Biochemist: The target is UPF0201 protein Pcal_0593 from Pyrobaculum calidifontis: MRVEAVVEVRLTEDKKKVLKALENVFTPVNIREEPSDVGVVLISTCDGHKCLEKLRGAIWRQGIQDAARSVISKGVVGEDTVIFSINKQAAYVGVVSFVTEPGESPLGPITFTVKTSNVRQFIDWLAPRTYRGKVYYEAPPPD

The starting antibody Fv is: VH: QVQLVQSGAEVKKPGASVKVSCKAFGYTFTEHSLHWVRQAPGQGLEWVGWIKPKKGKTNYAQKFQGRVTMTRDTSISTAYMELSRLRSDDTAVYYCARGYLLFIFIDIWGQGTMVTVSS VL: DIQMTQSPSSVSASVGDRVTIACRASESGKIKVNWYQQRPGKAPQLLIYATYNQASGVPSRFSGSGSGTDFTLTINSLQPEDFATYYCQQINSKLSTFGGGTKLEIK

Co-folded model of the target and the binder:
Amino acid sequence: MRVEAVVEVRLTEDKKKVLKALENVFTPVNIREEPSDVGVVLISTCDGHKCLEKLRGAIWRQGIQDAARSVISKGVVGEDTVIFSINKQAAYVGVVSFVTEPGESPLGPITFTVKTSNVRQFIDWLAPRTYRGKVYYEAPPPD
Amino acid sequence: QVQLVQSGAEVKKPGASVKVSCKAFGYTFTEHSLHWVRQAPGQGLEWVGWIKPKKGKTNYAQKFQGRVTMTRDTSISTAYMELSRLRSDDTAVYYCARGYLLFIFIDIWGQGTMVTVSS
Amino acid sequence: DIQMTQSPSSVSASVGDRVTIACRASESGKIKVNWYQQRPGKAPQLLIYATYNQASGVPSRFSGSGSGTDFTLTINSLQPEDFATYYCQQINSKLSTFGGGTKLEIK
Repeated sequence: MRVEAVVEVRLTEDKKKVLKALENVFTPVNIREEPSDVGVVLISTCDGHKCLEKLRGAIWRQGIQDAARSVISKGVVGEDTVIFSINKQAAYVGVVSFVTEPGESPLGPITFTVKTSNVRQFIDWLAPRTYRGKVYYEAPPPD
Repeated sequence: QVQLVQSGAEVKKPGASVKVSCKAFGYTFTEHSLHWVRQAPGQGLEWVGWIKPKKGKTNYAQKFQGRVTMTRDTSISTAYMELSRLRSDDTAVYYCARGYLLFIFIDIWGQGTMVTVSS
Repeated sequence: DIQMTQSPSSVSASVGDRVTIACRASESGKIKVNWYQQRPGKAPQLLIYATYNQASGVPSRFSGSGSGTDFTLTINSLQPEDFATYYCQQINSKLSTFGGGTKLEIK
């Protein structure tokens, strides 16, 4: 399993706050900066699932596993790739809010791309279905 | 700053081969995918394939299987596309373009290399 | 390979108009679509990635939508600099194909 996280830092934004937003939902191993037309882009990749444990933890604490599963399942591309985005400002305060429409994140979202041989197991691990608000099956992480 | 610079225009006869180069500047060459896209005069864009420079893994469009070879030299941050058994309908501008390793999209394009195939 | 049929092949419009460009995949599947703008004599530039997301520096008047086999690019309040050719690109995990293009011309 491999993960890539991408987030913009607009010219009007504080880079330390954008970094905090990313670090609230992701555990970056390395962060690269690249210039863009509107500021800089922060790019971080990781191998394995551990970099997403904070995101998973936030989804579970908020009780939004069913909603997250719906959005993330619509982000499946081909047989081995999942793409989904969250609101950067919400992430700054430790809240996961998925972005599904243009304009929902006017300063740009945090976008995650996950490549894995078992997309279903990844989704089951990150955002399992609930029954009456409780998780009854915890899938292992896909490696 | 971030830039892809391609080799110059080429004129070839049918049956020959051409090798176009693409040198990367201003970014870590091995941390991005590189795509080749062509455009025949007055026509649309046609995806040829991609290469991942770190290990040299490639994937080609079916139309080009067996005629295209994509390679790279990471020591000079340069990618290459070789097209063999050229025919007149291979006349096009050939672009190299940078993408993300996991994202299947292209954000930086080279200036293009005109390849003309005529007898 | 999935074929992308782009329509219309050309459109005439005036500054301030709303323009919609369509792209249709030959097969239903789990695909996303990117959109590119190409001005005459220039290399293409990314506008929209993964169907919905604006690329860096792209004006808010450009939006993407769609699912299944049907995808659209919408330009609200057309500007003089928007007269160009637009291409869709399907993405899946292995291969990519472009649509035939739509030339947007001034009326």

Structural biologist: Every structure and effect on binding here is a computed prediction, not a measurement.

Biochemist: Numbering sequentially along each chain, heavy Tyr100 rests against target Glu4, Val6 and Ile43, while light Asn92 grazes target Val77 and Gly78. Tighter or looser binding after heavy Tyr100Leu/light Asn92Phe?

Structural biologist: Looser, the prediction says, so the start remains the working design. The phenylalanine meets target Gly78, but the leucine hardly reaches Glu4 and Ile43. Lost packing may contribute, though this variant doesn't separate the changes.

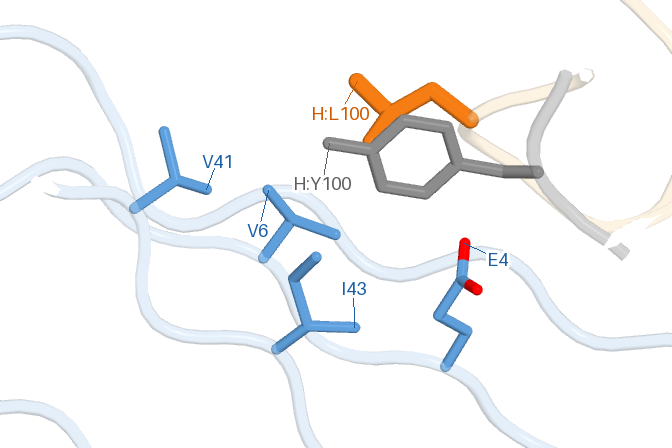
Heavy Tyr100Leu, with the old side chain gray, the new one orange, and target Glu4, Val6, Val41 and Ile43 blue. Each close-up shows one of several predicted models, with close polar atoms joined by dashes; the description keeps to bonds found in a majority of the models.

Biochemist: Tell me if light Asn92Tyr, at that same glancing contact, compromises binding.

Structural biologist: No, predicted binding is intact, though no better, so the change isn't kept. The tyrosine also lies against target Gly78. A ring seems tolerated here, which casts suspicion on the previous variant's leucine.

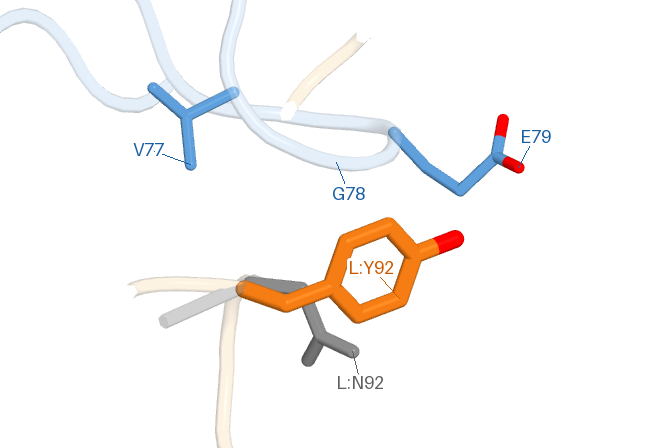
Light Asn92Tyr beside target Val77, Gly78 and Glu79.

Biochemist: Light Lys32 hydrogen-bonds to the backbone of target Lys74 and touches Gly75 and Val77. Does light Lys32Trp improve binding?

Structural biologist: No, it makes predicted binding far worse. The tryptophan contacts target Val77 and Ile83, the pose shifts, and heavy Arg98 loses its salt bridge to target Glu34. A bulky ring probably cannot replace the slender lysine's reach to the backbone.

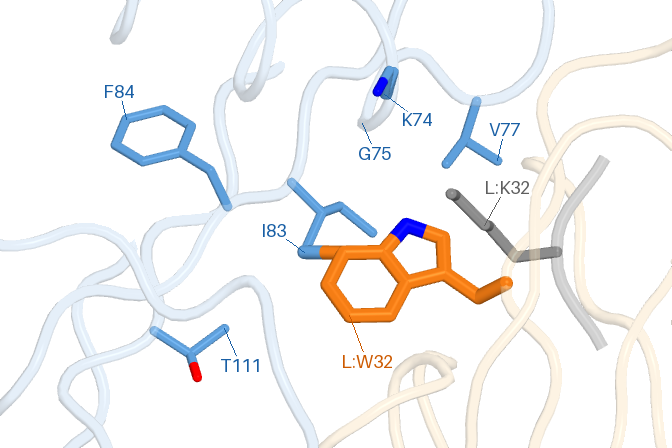
Light Lys32Trp with target Lys74, Gly75, Val77 and Ile83.

Biochemist: Heavy Arg98 makes that bridge, and heavy Leu102 lies across target Arg2, Val3, Glu4, Thr113 and Lys115. Tighter or looser after heavy Arg98Lys/Leu102Glu?

Structural biologist: Far looser, as modelled, with no reliable pose to read contacts from. Putting a charge where leucine packed could be costly, but so could disturbing the bridge.

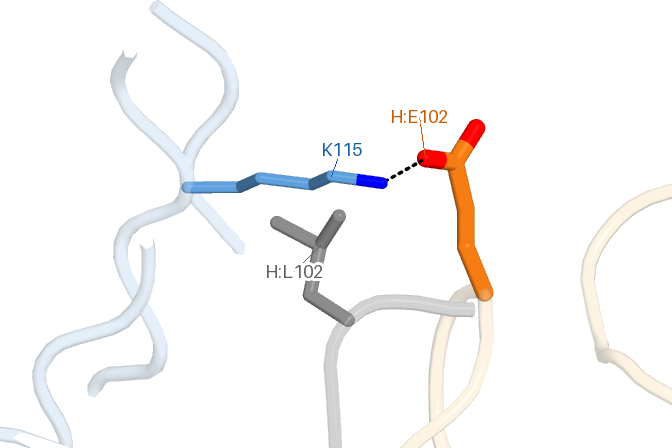
Heavy Leu102Glu near target Lys115, with the earlier binder overlaid on the variant's pose.

Biochemist: Back to heavy Tyr100, on target Glu4, Val6 and Ile43. Tell me if Tyr100Phe compromises binding.

Structural biologist: No, computed binding is about the same, and the working design stands. The ring keeps target Val6, and heavy Leu102 gains a backbone hydrogen bond to target Glu4. The hydroxyl appears dispensable.

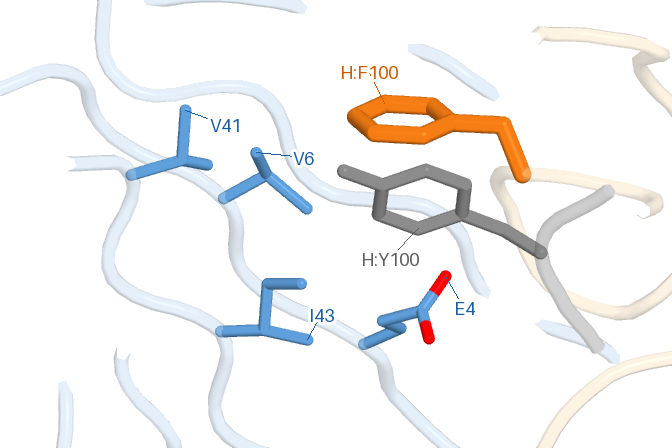
Heavy Tyr100Phe with target Glu4, Val6, Val41 and Ile43.

Biochemist: Heavy Leu102 spans the target strands carrying Arg2 and Lys115. Does Leu102Trp improve binding?

Structural biologist: No, binding is predicted to be far worse, and the antibody can't be placed with confidence. This change comes alone, so the position matters. Being hydrophobic apparently isn't enough; tryptophan may simply be too large.

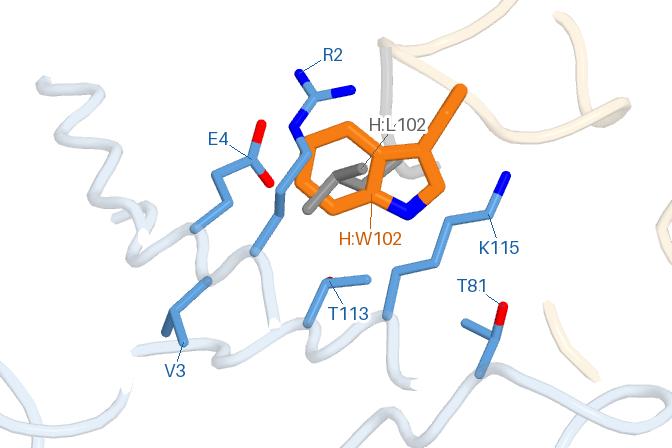
Heavy Leu102Trp with target Arg2, Val3, Glu4, Thr113 and Lys115.

Biochemist: Heavy Phe103 leans on target Thr113. Tighter or looser after Phe103Ile?

Structural biologist: Neither, really, in the prediction, so it isn't adopted. The isoleucine finds target Ile83 and light Tyr49 hydrogen-bonds to target Thr111, while heavy Tyr100 leaves target Val6 and Ile43. Gains and losses may cancel.

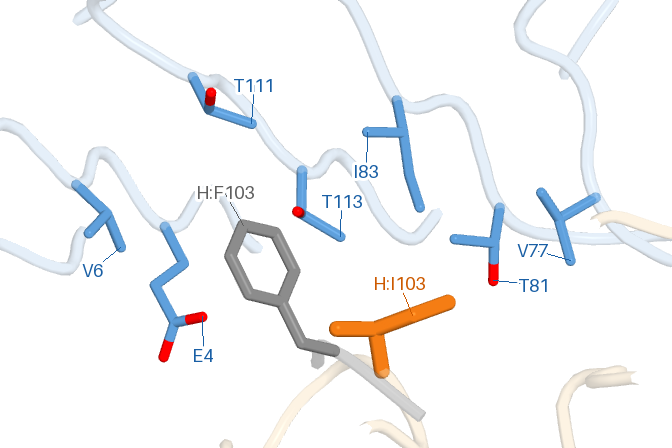
Heavy Phe103Ile with target Ile83, Thr111 and Thr113.

Biochemist: Light Ile91 only brushes target Val77, while heavy Leu102 covers its patch of strands. Tell me if heavy Leu102Asn/light Ile91Tyr compromises binding.

Structural biologist: Yes, predicted binding is badly compromised, and no trustworthy pose emerges. The tyrosine could contribute, but losing the leucine is common to every variant so far that lacks a clear pose.

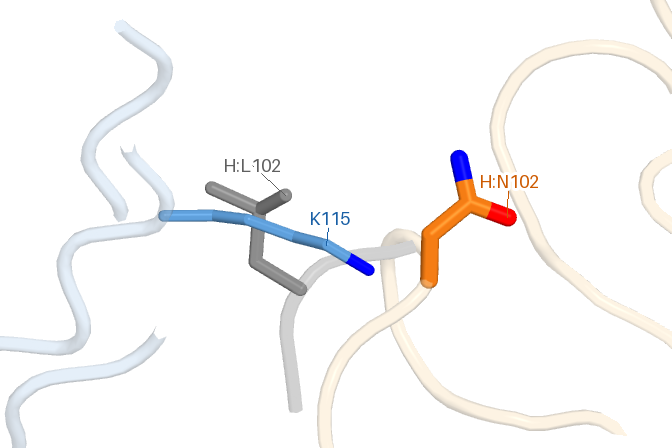
Heavy Leu102Asn near target Lys115, with the earlier binder overlaid on the variant's pose.

Biochemist: Heavy His32 hydrogen-bonds to target Arg32 and Glu34. Does heavy His32Tyr improve binding?

Structural biologist: No, it probably makes modelled binding worse, so histidine stays. The tyrosine packs against both target residues but hydrogen-bonds only to Arg32. The larger ring may fit this charged pair less well.

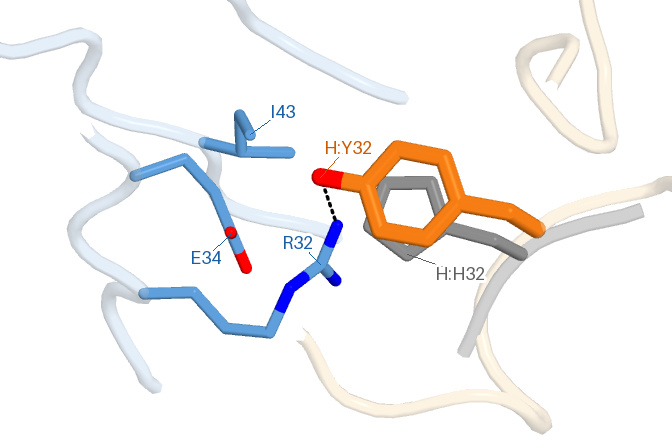
Heavy His32Tyr with target Arg32, Glu34 and Ile43.

Biochemist: Heavy Glu31 rests on target Arg32, and heavy Leu101 skims target Arg2 and Glu4. Tighter or looser after heavy Glu31Asp/Leu101Pro?

Structural biologist: Looser, by prediction. The aspartate scarcely reaches target Arg32, and the proline only grazes target Glu4 and Arg32. Heavy Asp107 also comes near the like-charged target Glu34. Shorter reach or a constrained loop could be responsible.

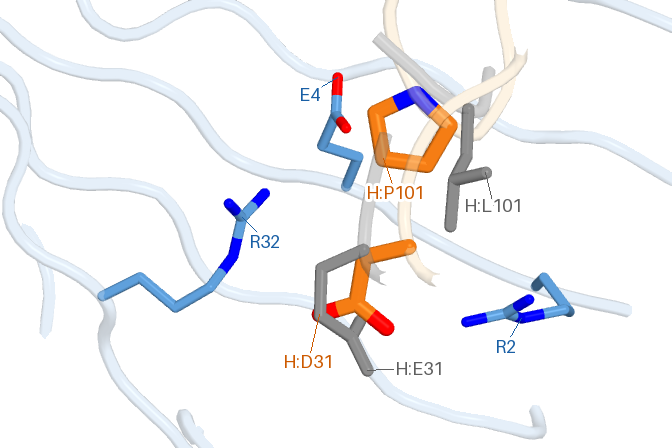
Heavy Glu31Asp/Leu101Pro with target Arg2, Glu4 and Arg32.

Biochemist: Light Lys30 touches target Val76 and shares a backbone hydrogen bond with Gly78; heavy Tyr100 still covers target Glu4, Val6 and Ile43. Tell me if heavy Tyr100Phe/light Lys30Asn compromises binding.

Structural biologist: It doesn't; it strengthens predicted binding, and this becomes the working design. The phenylalanine retains the tyrosine's contacts. The asparagine keeps the backbone bond, nestles against target Val76, Val77 and Gly78, and adds a hydrogen bond to the Gly78 backbone. Since heavy Tyr100Phe alone is neutral, the asparagine likely supplies the gain, its short amide suiting this exposed loop.

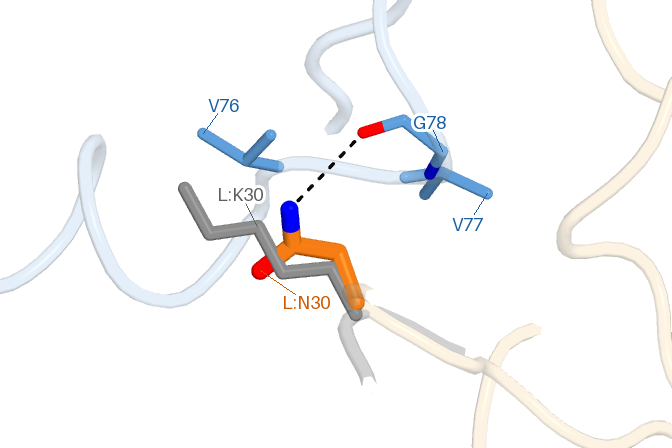
Light Lys30Asn with target Val76, Val77 and Gly78.

Biochemist: Heavy Phe103 now contacts target Ile83 and Thr113, and light Tyr52 sits against target Pro102. Does heavy Phe103Gln/light Tyr52Phe improve binding?

Structural biologist: Yes, slightly, as computed, and both changes carry forward. The glutamine has no consistent partner, and the new phenylalanine just brushes target Thr100 and Pro102. The contacts don't explain the gain.

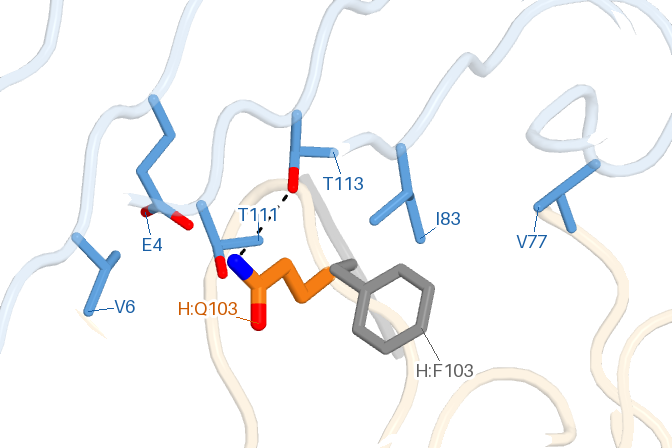
Heavy Phe103Gln with target Ile83, Thr111 and Thr113.

Biochemist: Heavy Phe100 lies on target Glu4, Val6 and Ile43. Tighter or looser after Phe100Arg?

Structural biologist: Slightly tighter in the prediction, so arginine joins the working design. It only skims those residues and target Val41, and heavy His32 loses its bond to target Glu34. Attraction to target Glu4 might help, though no salt bridge appears. A ring is evidently not required.

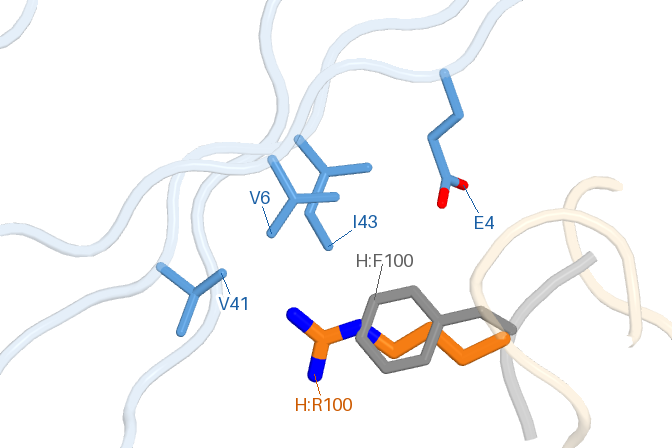
Heavy Phe100Arg with target Glu4, Val6, Val41 and Ile43.

Biochemist: Heavy Lys54 sits near target Arg2, another positive charge. Heavy Leu101 now touches target Glu4 and Val6, with a backbone hydrogen bond to Glu4. Tell me if heavy Lys54Glu/Leu101Pro compromises binding.

Structural biologist: No, expected binding is about the same, and neither change is kept. The glutamate finds no lasting partner. The proline touches target Glu4 but, lacking a backbone NH, cannot donate a hydrogen bond. Relief from repulsion might offset the lost contacts.

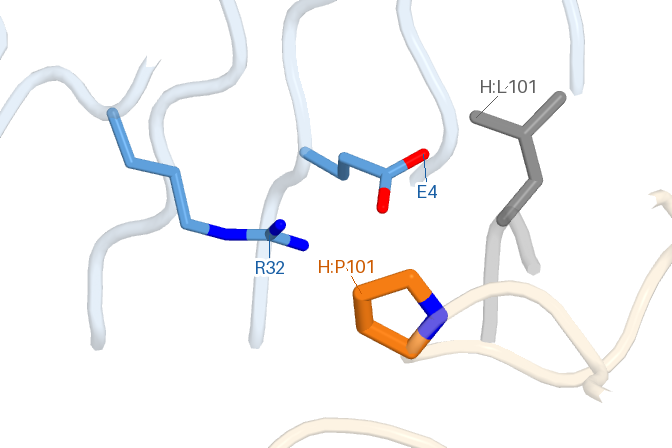
Heavy Leu101Pro with target Glu4 and Arg32, with the earlier binder overlaid on the variant's pose.

Biochemist: Heavy Glu31 now forms a salt bridge with target Arg2, and light Ile91 packs against target Val77. Does heavy Glu31Asp/light Ile91Phe improve binding?

Structural biologist: No, it makes predicted binding slightly worse, so both are dropped. The aspartate bridges to target Arg32 instead, heavy Arg98 comes near that same positive charge, and the phenylalanine hardly meets target Val77. Either repulsion or poorer packing could account for it.

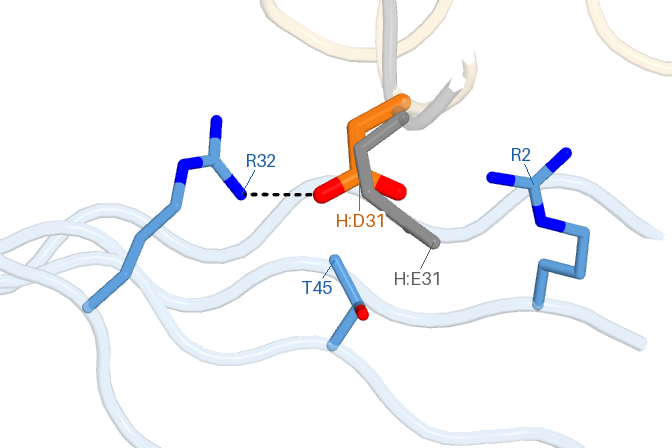
Heavy Glu31Asp with target Arg2, Arg32 and Thr45.

Biochemist: Which design comes out best overall?

Structural biologist: The one with heavy Tyr100Arg/Phe103Gln and light Lys30Asn/Tyr52Phe, which has a confidently modelled interface and is predicted to bind far better than the start: VH: QVQLVQSGAEVKKPGASVKVSCKAFGYTFTEHSLHWVRQAPGQGLEWVGWIKPKKGKTNYAQKFQGRVTMTRDTSISTAYMELSRLRSDDTAVYYCARGRLLQIFIDIWGQGTMVTVSS VL: DIQMTQSPSSVSASVGDRVTIACRASESGNIKVNWYQQRPGKAPQLLIYATFNQASGVPSRFSGSGSGTDFTLTINSLQPEDFATYYCQQINSKLSTFGGGTKLEIK

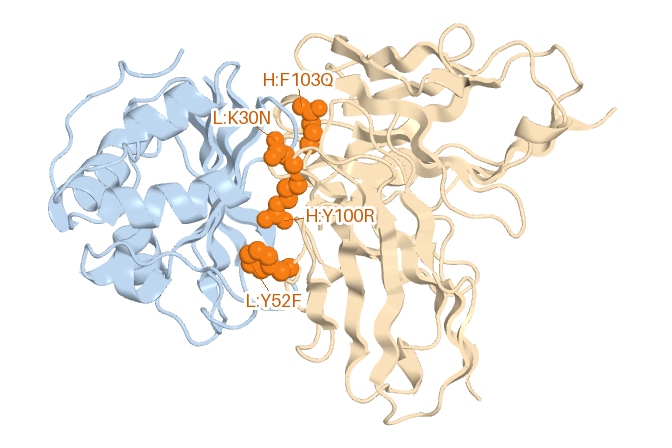
The whole final complex, with the target pale blue, the binder pale orange, and side chains that differ from the start as orange spheres.

Biochemist: What does this target want from a binder?

Structural biologist: The predictions favor polar side chains that reach the target backbone from Lys74 to Gly78: a short amide at light 30 and lysine at light 32. On the strands, they favor leucine at heavy 102, against target Arg2, Thr113 and Lys115. Heavy Glu31, His32 and Arg98 pair with target Arg2, Arg32 and Glu34 respectively, though their individual worth is less certain.

There is more freedom at heavy 100, where tyrosine and phenylalanine serve and arginine does slightly better, and at heavy 103 and light 92. The predictions argue against replacing heavy Leu102 or putting tryptophan at light 32, and more tentatively against tyrosine at heavy 32. Aspartate at heavy 31 and leucine at heavy 100 also look unpromising, though each appears only alongside another change.